Scientist: The target is a peptidyl-prolyl cis-trans isomerase: MEITQTTIEVIKPGDGVNFPSAGDIVTLHYIGTLTDGKVFDSTRDRNSPLTMRIGVGQVIIGLDNAILLMSLGARCRLEIPAHDAYGSRGAGTAIPPNAALIYDVELLGIKQ

The starting binder is a nanobody, numbered sequentially along its chain: QVQLVESGGGSVQAGGSLRLSCAASGSISSIYVMAWFRQAPGKGREGVAVIGGAVILGDAVKGRFTISQDNAKNTLYLQMNSLKPEDTAMYYCAARDRPGGRGRFLSSDIYDYWGQGTQVTVSS

Folding the sequences together gives this model.
């Protein structure tokens, strides 16, 4: 799989009206996998949504950029190249250097 | 205000490639997302590809078309490969100058600025 730019594929459309702005607090469910399908993190496995501030660098650039283009209730598959993720350094033992990442992300809430 | 001018359209046989360009001028620092739309005769405008911090591709063009911008973000490109006769349409460049909004990014009604279009014709 050749991933050169962060792309968004809509699995479930959102409301088409309520989009987060940078600095908003969002509530997400996600499953993150490597391109070979290995799961490196999943809020769904632990039944615990992530609440975080979007668009301000609290997450990898690919997530920051993509979630700003999702409306409330959307579920999307994101393909994120390494340069929009953890780059040549990787992250711990779970994410090797130069890894592209696949996220299944659902936007559950926006607090503006 | 933002002005958009498309170029690069033309005629090509099925299986061929074309690269469309959209030159943006004016208040371009305010642009939030840019997009390509297309309109075949007798049909509405169909969202083809959107670029902001990330890319959204229409289902009909996934795997065949690529959207990109230059570093200055004043020229938008659409690389169209493996063209089919059903890709025949007038192609429009569009831009939106604010975040969020009503509708979806592949929907024409949220875009404020439009070019006049460039024709793409794909023959069998």
């Amino acid at each position: 799989m050749e991933i050169t730019q962060t792309t968004i594929e809509v699995i479930k459309p959102g409301d088409g009206v309520n989009f987060p702005s940078a600095g908003d607090i969002v509530t997400l469910h996600y499953i993150g996998t490597l391109t070979d399908g290995k799961v490196f993190d999943s809020t769904r496995d632990r039944n615990s949504p992530l609440t975080m501030r979007i668009g301000v660098g609290q997450v990898i650039i690919g997530l920051d950029n993509a979630i700003l283009l999702m409306s409330l209730g959307a579920r999307c598959r994101l393909e994120i190249p390494a340069h929009d993720a953890y780059g040549s350094r990787g992250a711990g033992t779970a994410i090797p250097p130069n890894a592209a990442l696949i996220y299944d992300v659902e936007l559950l809430g926006i607090k503006q | 205000q933002v002005q958009l001018v498309e170029s690069g359209g033309g005629s090509v046989q099925a299986g061929g490639s074309l690269r469309l360009s959209c030159a943006a001028s004016g208040s371009i620092s305010s642009i939030y997302v840019m997009a390509w739309f297309r309109q075949a005769p007798g049909k509405g405008r169909e969202g083809v590809a959107v670029i902001g911090g990330a890319v959204i591709l229409g289902d009909a063009v996934k795997g065949r078309f690529t959207i990109s911008q230059d570093n200055a973000k004043n020229t938008l490109y659409l690389q169209m490969n493996s063209l089919k006769p059903e890709d025949t349409a007038m192609y429009y460049c569009a831009a939106r100058d604010r975040p969020g909004g009503r509708g979806r990014f592949l929907s024409s009604d949220i875009y404020d600025y439009w070019g006049q279009g460039t024709q793409v014709t794909v023959s069998s």

Colleague: Every structure and outcome here is a computed prediction, with no binding measurements behind it.

Scientist: Is the binder swap V55→H likely to gain or lose affinity?

Colleague: Likely to lose it, by the prediction. V55 in CDR2 rests against target Q5 and T7 and makes backbone hydrogen bonds with T6 and I8. Histidine may suit this strand-like pairing less well, but it yields no reliable pose to inspect.

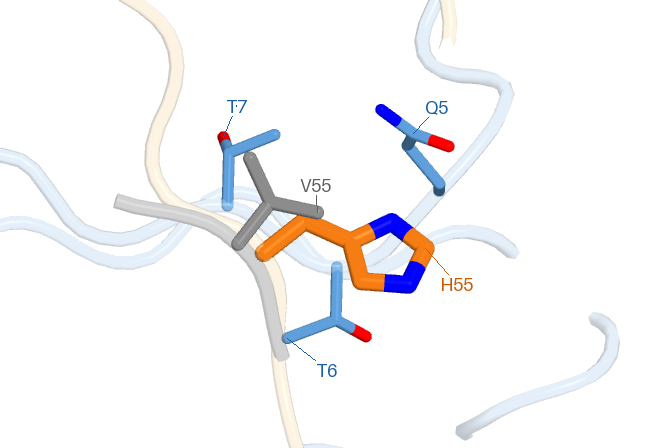
Binder V55→H near target Q5, T6 and T7, with the old side chain gray, the new one orange and target residues blue. Here and below, any dashes link polar atoms that lie close in one sampled model; the description keeps to bonds found in a majority of the models.

Scientist: Could R102→K weaken the interaction?

Colleague: Unlikely; it is predicted to strengthen it. In CDR3, arginine grazes target G16 and V17, and lysine only G16, so the contacts don't explain the gain. This candidate becomes the parent sequence, which stays in place until something beats it.

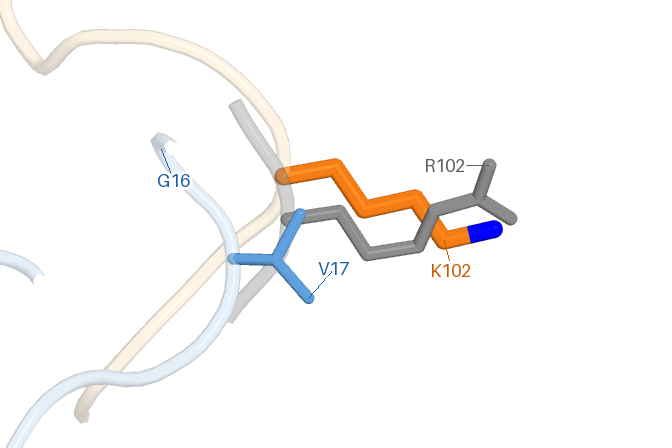
Binder R102→K beside target G16 and V17.

Scientist: Is G53→H + G101→S + F105→L a stronger or weaker binder than the parent sequence?

Colleague: Much weaker, as modelled, with no dependable pose. In the parent sequence, G53's backbone hydrogen-bonds to target N65, G101 brushes target G16, V17 and F19, and F105 lies against target F19 and L69. No single swap can be blamed.

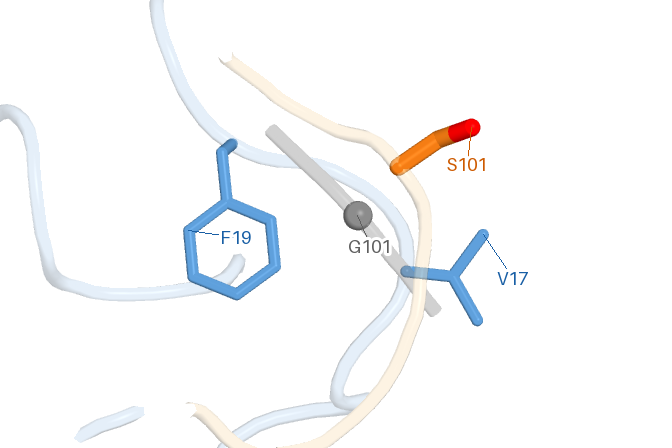
Binder G101→S near target V17 and F19, with the candidate overlaid on the earlier pose.

Scientist: Does A54→V enhance binding?

Colleague: No, predicted binding drops sharply. A54 in CDR2 nestles among target T6, I8 and A66. The candidate cannot be placed with confidence, which suggests there is room for a methyl group but not a branched side chain.

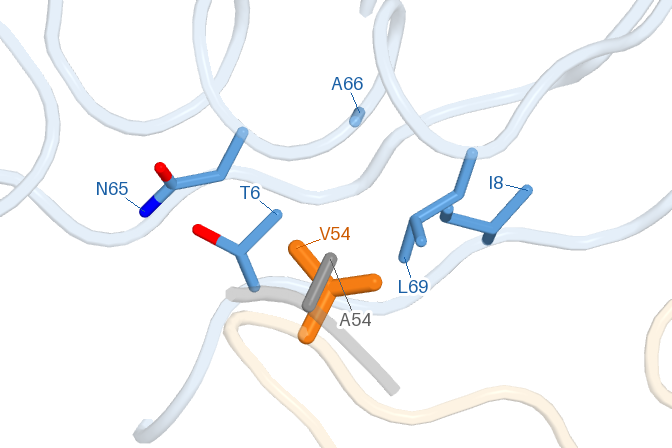
Binder A54→V among target T6, I8, N65, A66 and L69.

Scientist: Would L57→I + G103→E + F105→V gain or lose affinity?

Colleague: It is expected to lose a great deal. Beforehand, L57 skims target I8, G103 pairs backbones with target G16, and F105 covers target F19 and L69. Afterward, the pose is uncertain. Losing glycine's flexibility or the aromatic ring could each matter.

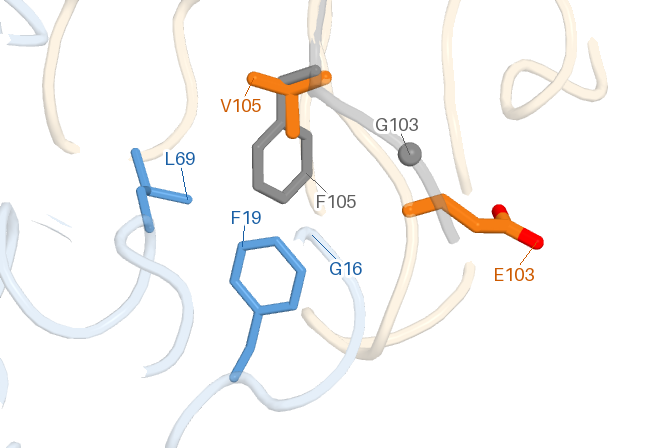
Binder G103→E + F105→V near target G16, F19 and L69, overlaid on the earlier pose.

Scientist: Could P99→G weaken the interaction?

Colleague: Unlikely; computed binding improves, and G99 joins the parent sequence. Neither residue keeps contact with the target. Glycine may let CDR3 settle more comfortably, though the contacts cannot show that.

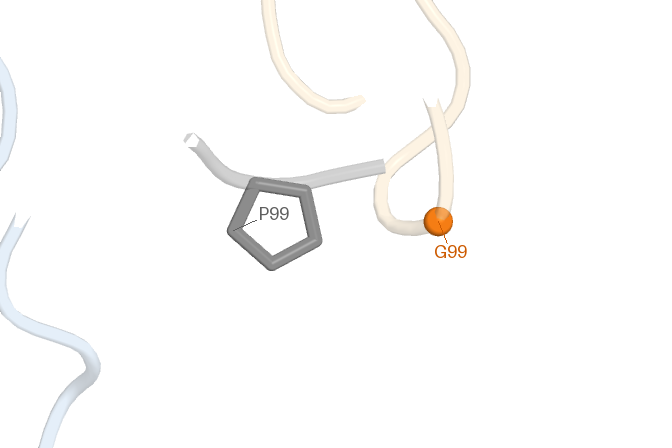
Binder P99→G, with the old binder overlaid on the new pose and no target residue close enough to draw.

Scientist: Is G53→P + G103→Q + F105→V stronger or weaker?

Colleague: Far weaker in the prediction. P53 keeps the backbone bond to target N65 and leans on it, but Q103 loses the bond to target G16, and V105 hardly reaches target L69. The binder shifts: its I51 and G52 engage target Q5, and its I56 meets target L69. Meanwhile binder Y32, A54 and I67 lose contacts with target L68, A66 and Q5, respectively. Every candidate replacing F105 so far fares badly, though none isolates it.

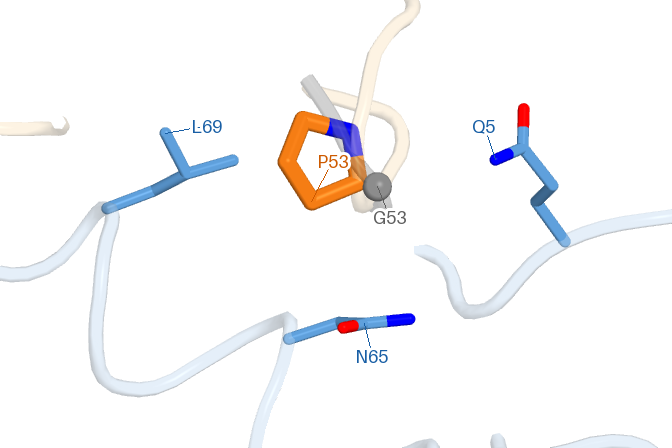
Binder G53→P near target Q5, N65 and L69.

Scientist: Does G52→N enhance binding?

Colleague: No, it reduces predicted binding. In CDR2, asparagine presses on target L69, which glycine only grazes. However, binder G53 loses its bond to target N65, and V55 its packing on target T7, apparently a poor trade.

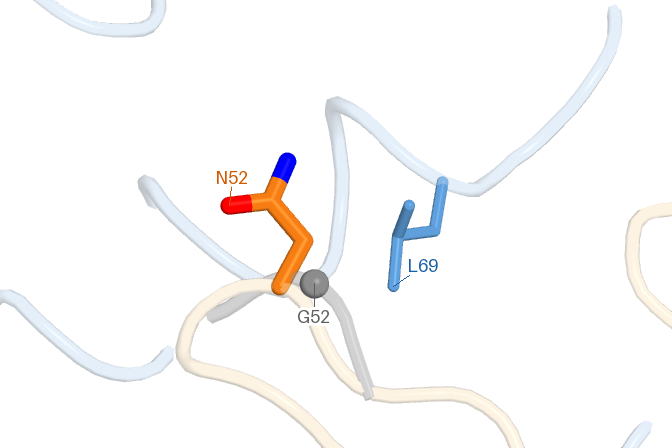
Binder G52→N beside target L69.

Scientist: Is G52→N + I56→L + G101→R likely to gain or lose affinity?

Colleague: A large gain is predicted, and all three enter the parent sequence. N52 now hydrogen-bonds to the backbone of target N65 and packs against N65 and L69. L56 sits on target I8, as isoleucine does, and position 101 has no lasting contact either way. Binder K102 gains a hydrogen bond to target S21, and R104 settles against target G16. The same G53 and V55 contacts go, as does binder K62's salt bridge to target E9. Since G52→N alone does worse, the gain seems to need one or both companions.

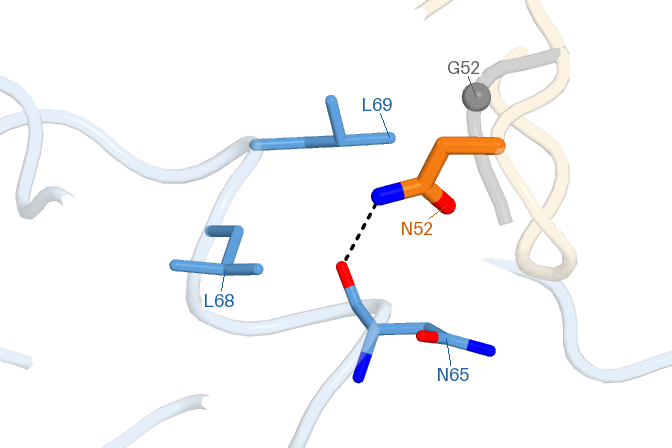
Binder G52→N beside target N65, L68 and L69.

Scientist: Could L56→W weaken the interaction?

Colleague: Yes, greatly, as modelled. Tryptophan keeps target I8 and reaches V10, while binder R104 loses a hydrogen bond to the backbone of target G14. The bulky ring may fit this strand poorly despite touching more of it.

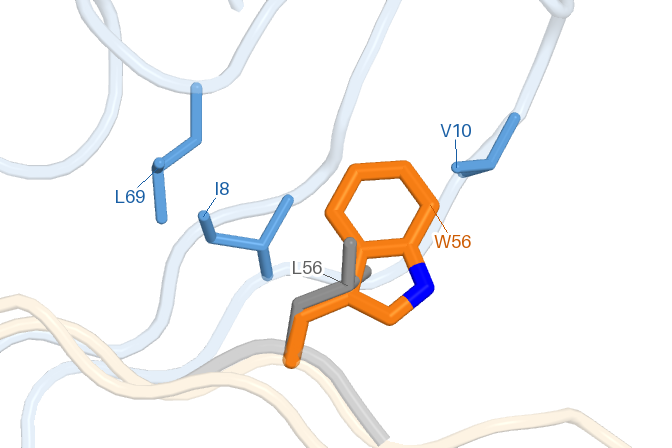
Binder L56→W near target I8, V10 and L69.

Scientist: Is V55→P stronger or weaker than the parent sequence?

Colleague: Predicted to be far weaker, with no trustworthy pose. Proline lacks a backbone amide hydrogen, so it probably breaks the pairing that V55 makes with target T6 and I8.

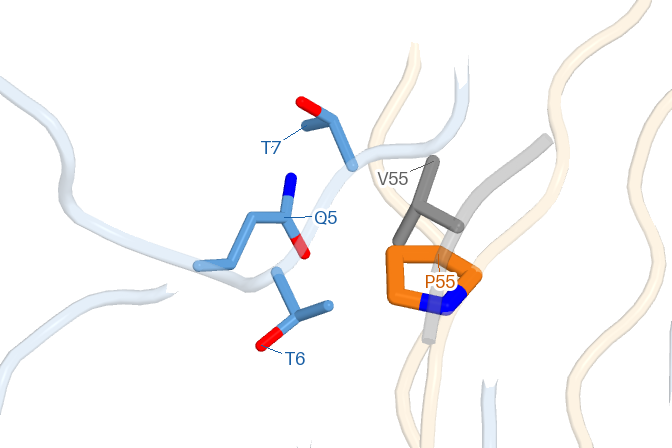
Binder V55→P beside target Q5, T6 and T7.

Scientist: Does A54→L enhance binding?

Colleague: No, computed binding falls steeply. Alanine is enclosed by target T6, I8, N65 and A66, and leucine, like valine, gives no convincing pose. The gap between strand and helix seems too tight for either.

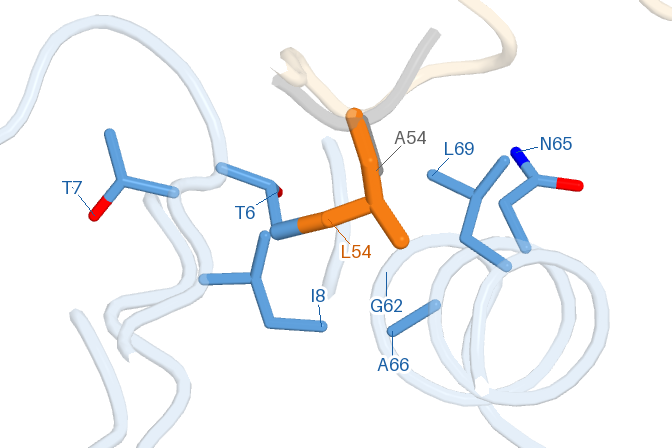
Binder A54→L among target T6, I8, N65 and A66.

Scientist: Would L56→F gain or lose affinity?

Colleague: It is expected to lose heavily. Like tryptophan, phenylalanine extends from target I8 to V10, and binder R104's bond to target G14 disappears. Binder V55 regains target T7, yet an aromatic ring again appears unsuitable at 56.

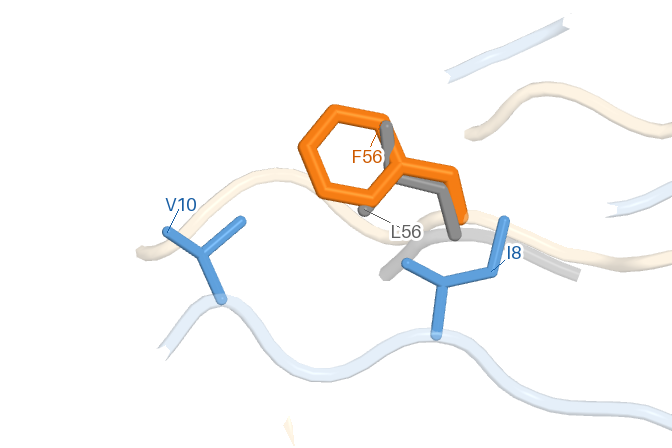
Binder L56→F beside target I8 and V10.

Scientist: Could G103→F weaken the interaction?

Colleague: Yes, the predicted loss is large. Glycine now lightly touches target G16 and F19; phenylalanine brushes only F19. Binder V50, G100 and R101 pick up target L69, S21 and Q112, respectively, but K102 and R104 lose their hydrogen bonds to target S21 and G14. The ring seems to rearrange CDR3.

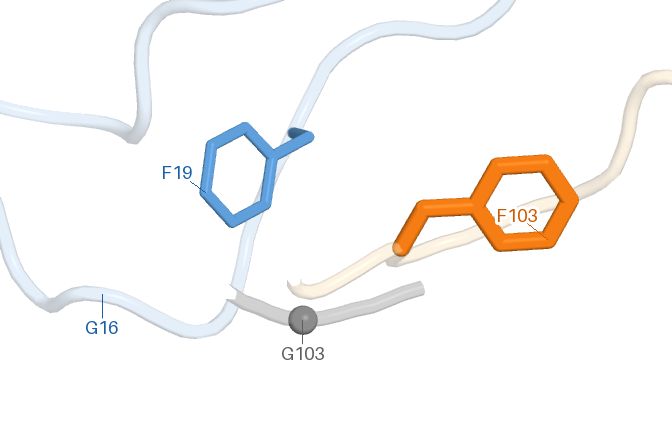
Binder G103→F near target G16 and F19.

Scientist: Is N52→F a stronger or weaker binder?

Colleague: Much weaker, as computed. Phenylalanine lies on target L68 and L69, but its ring cannot replace asparagine's hydrogen bond to target N65. Binder I67, K102 and R104 also lose bonds to target Q5, S21 and G14, suggesting a disturbance across the interface.

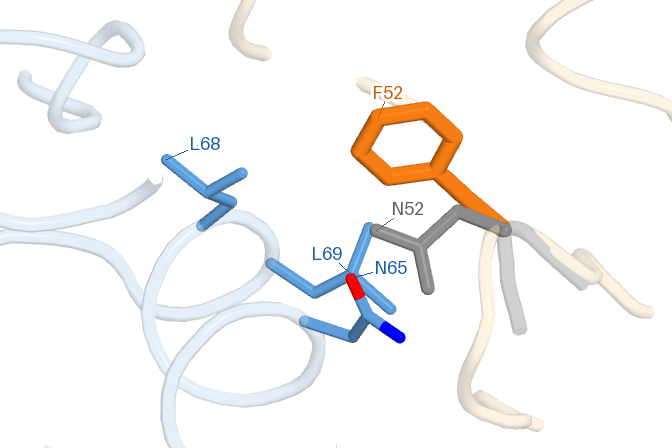
Binder N52→F beside target N65, L68 and L69.

Scientist: Does G103→Q enhance binding?

Colleague: No, it reduces modelled binding. Glutamine makes fuller contact with target F19 than glycine does, and binder V50 reaches target L69, but the K102 and R104 hydrogen bonds go, as with G103→F. The loop's shape may depend on glycine.

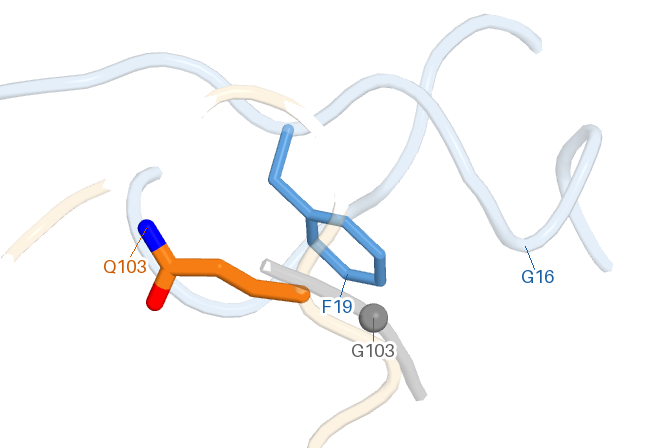
Binder G103→Q near target G16 and F19.

Scientist: Is Y32→D likely to gain or lose affinity?

Colleague: Likely to gain, by the prediction, so it is kept. In CDR1, tyrosine now only skims target L68, and aspartate has no persistent contact, leaving the gain unexplained. Binder R104's bond to target G14 goes here too, so that loss alone probably doesn't explain the earlier setbacks.

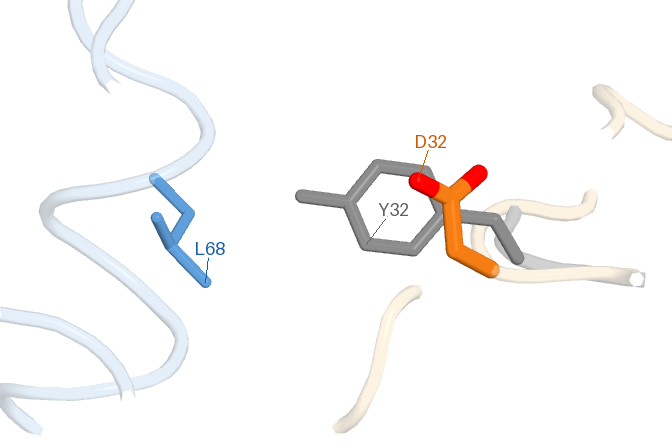
Binder Y32→D near target L68.

Scientist: Which design is best overall?

Colleague: The one carrying Y32→D + G52→N + I56→L + P99→G + G101→R + R102→K, predicted to bind far better than the start: QVQLVESGGGSVQAGGSLRLSCAASGSISSIDVMAWFRQAPGKGREGVAVINGAVLLGDAVKGRFTISQDNAKNTLYLQMNSLKPEDTAMYYCAARDRGGRKGRFLSSDIYDYWGQGTQVTVSS

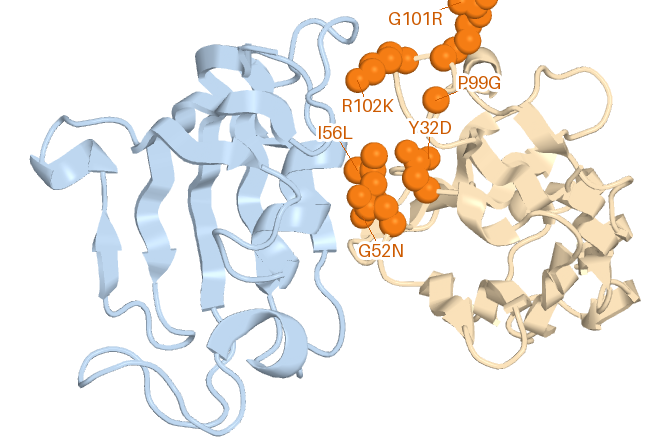
The whole final complex, with the target pale blue, the binder pale orange and side chains that differ from the start as orange spheres.

Scientist: What does this target want from a binder?

Colleague: The predictions favor a snug CDR2. That means V55 pairing backbones with target T6 and I8, a tiny A54 between strand and helix, and an aliphatic L56 on target I8. They also favor N52 hydrogen-bonding to target N65, although that swap succeeds only in the candidate with L56 and R101. Binder framework residue I67 adds a backbone bond to target Q5.

In CDR3, the favored design lays aromatic F105 across target F19 and L69, hydrogen-bonds K102 to target S21 and the F19 backbone, and rests R104 on target G16. Glycine is preferred at binder positions 99 and 103, and aspartate over tyrosine at 32 in CDR1.

The predictions argue against enlarging binder position 54, histidine or proline at 55, and aromatic rings at 52, 56 or 103. Here, extra packing tends not to pay when it displaces hydrogen bonds.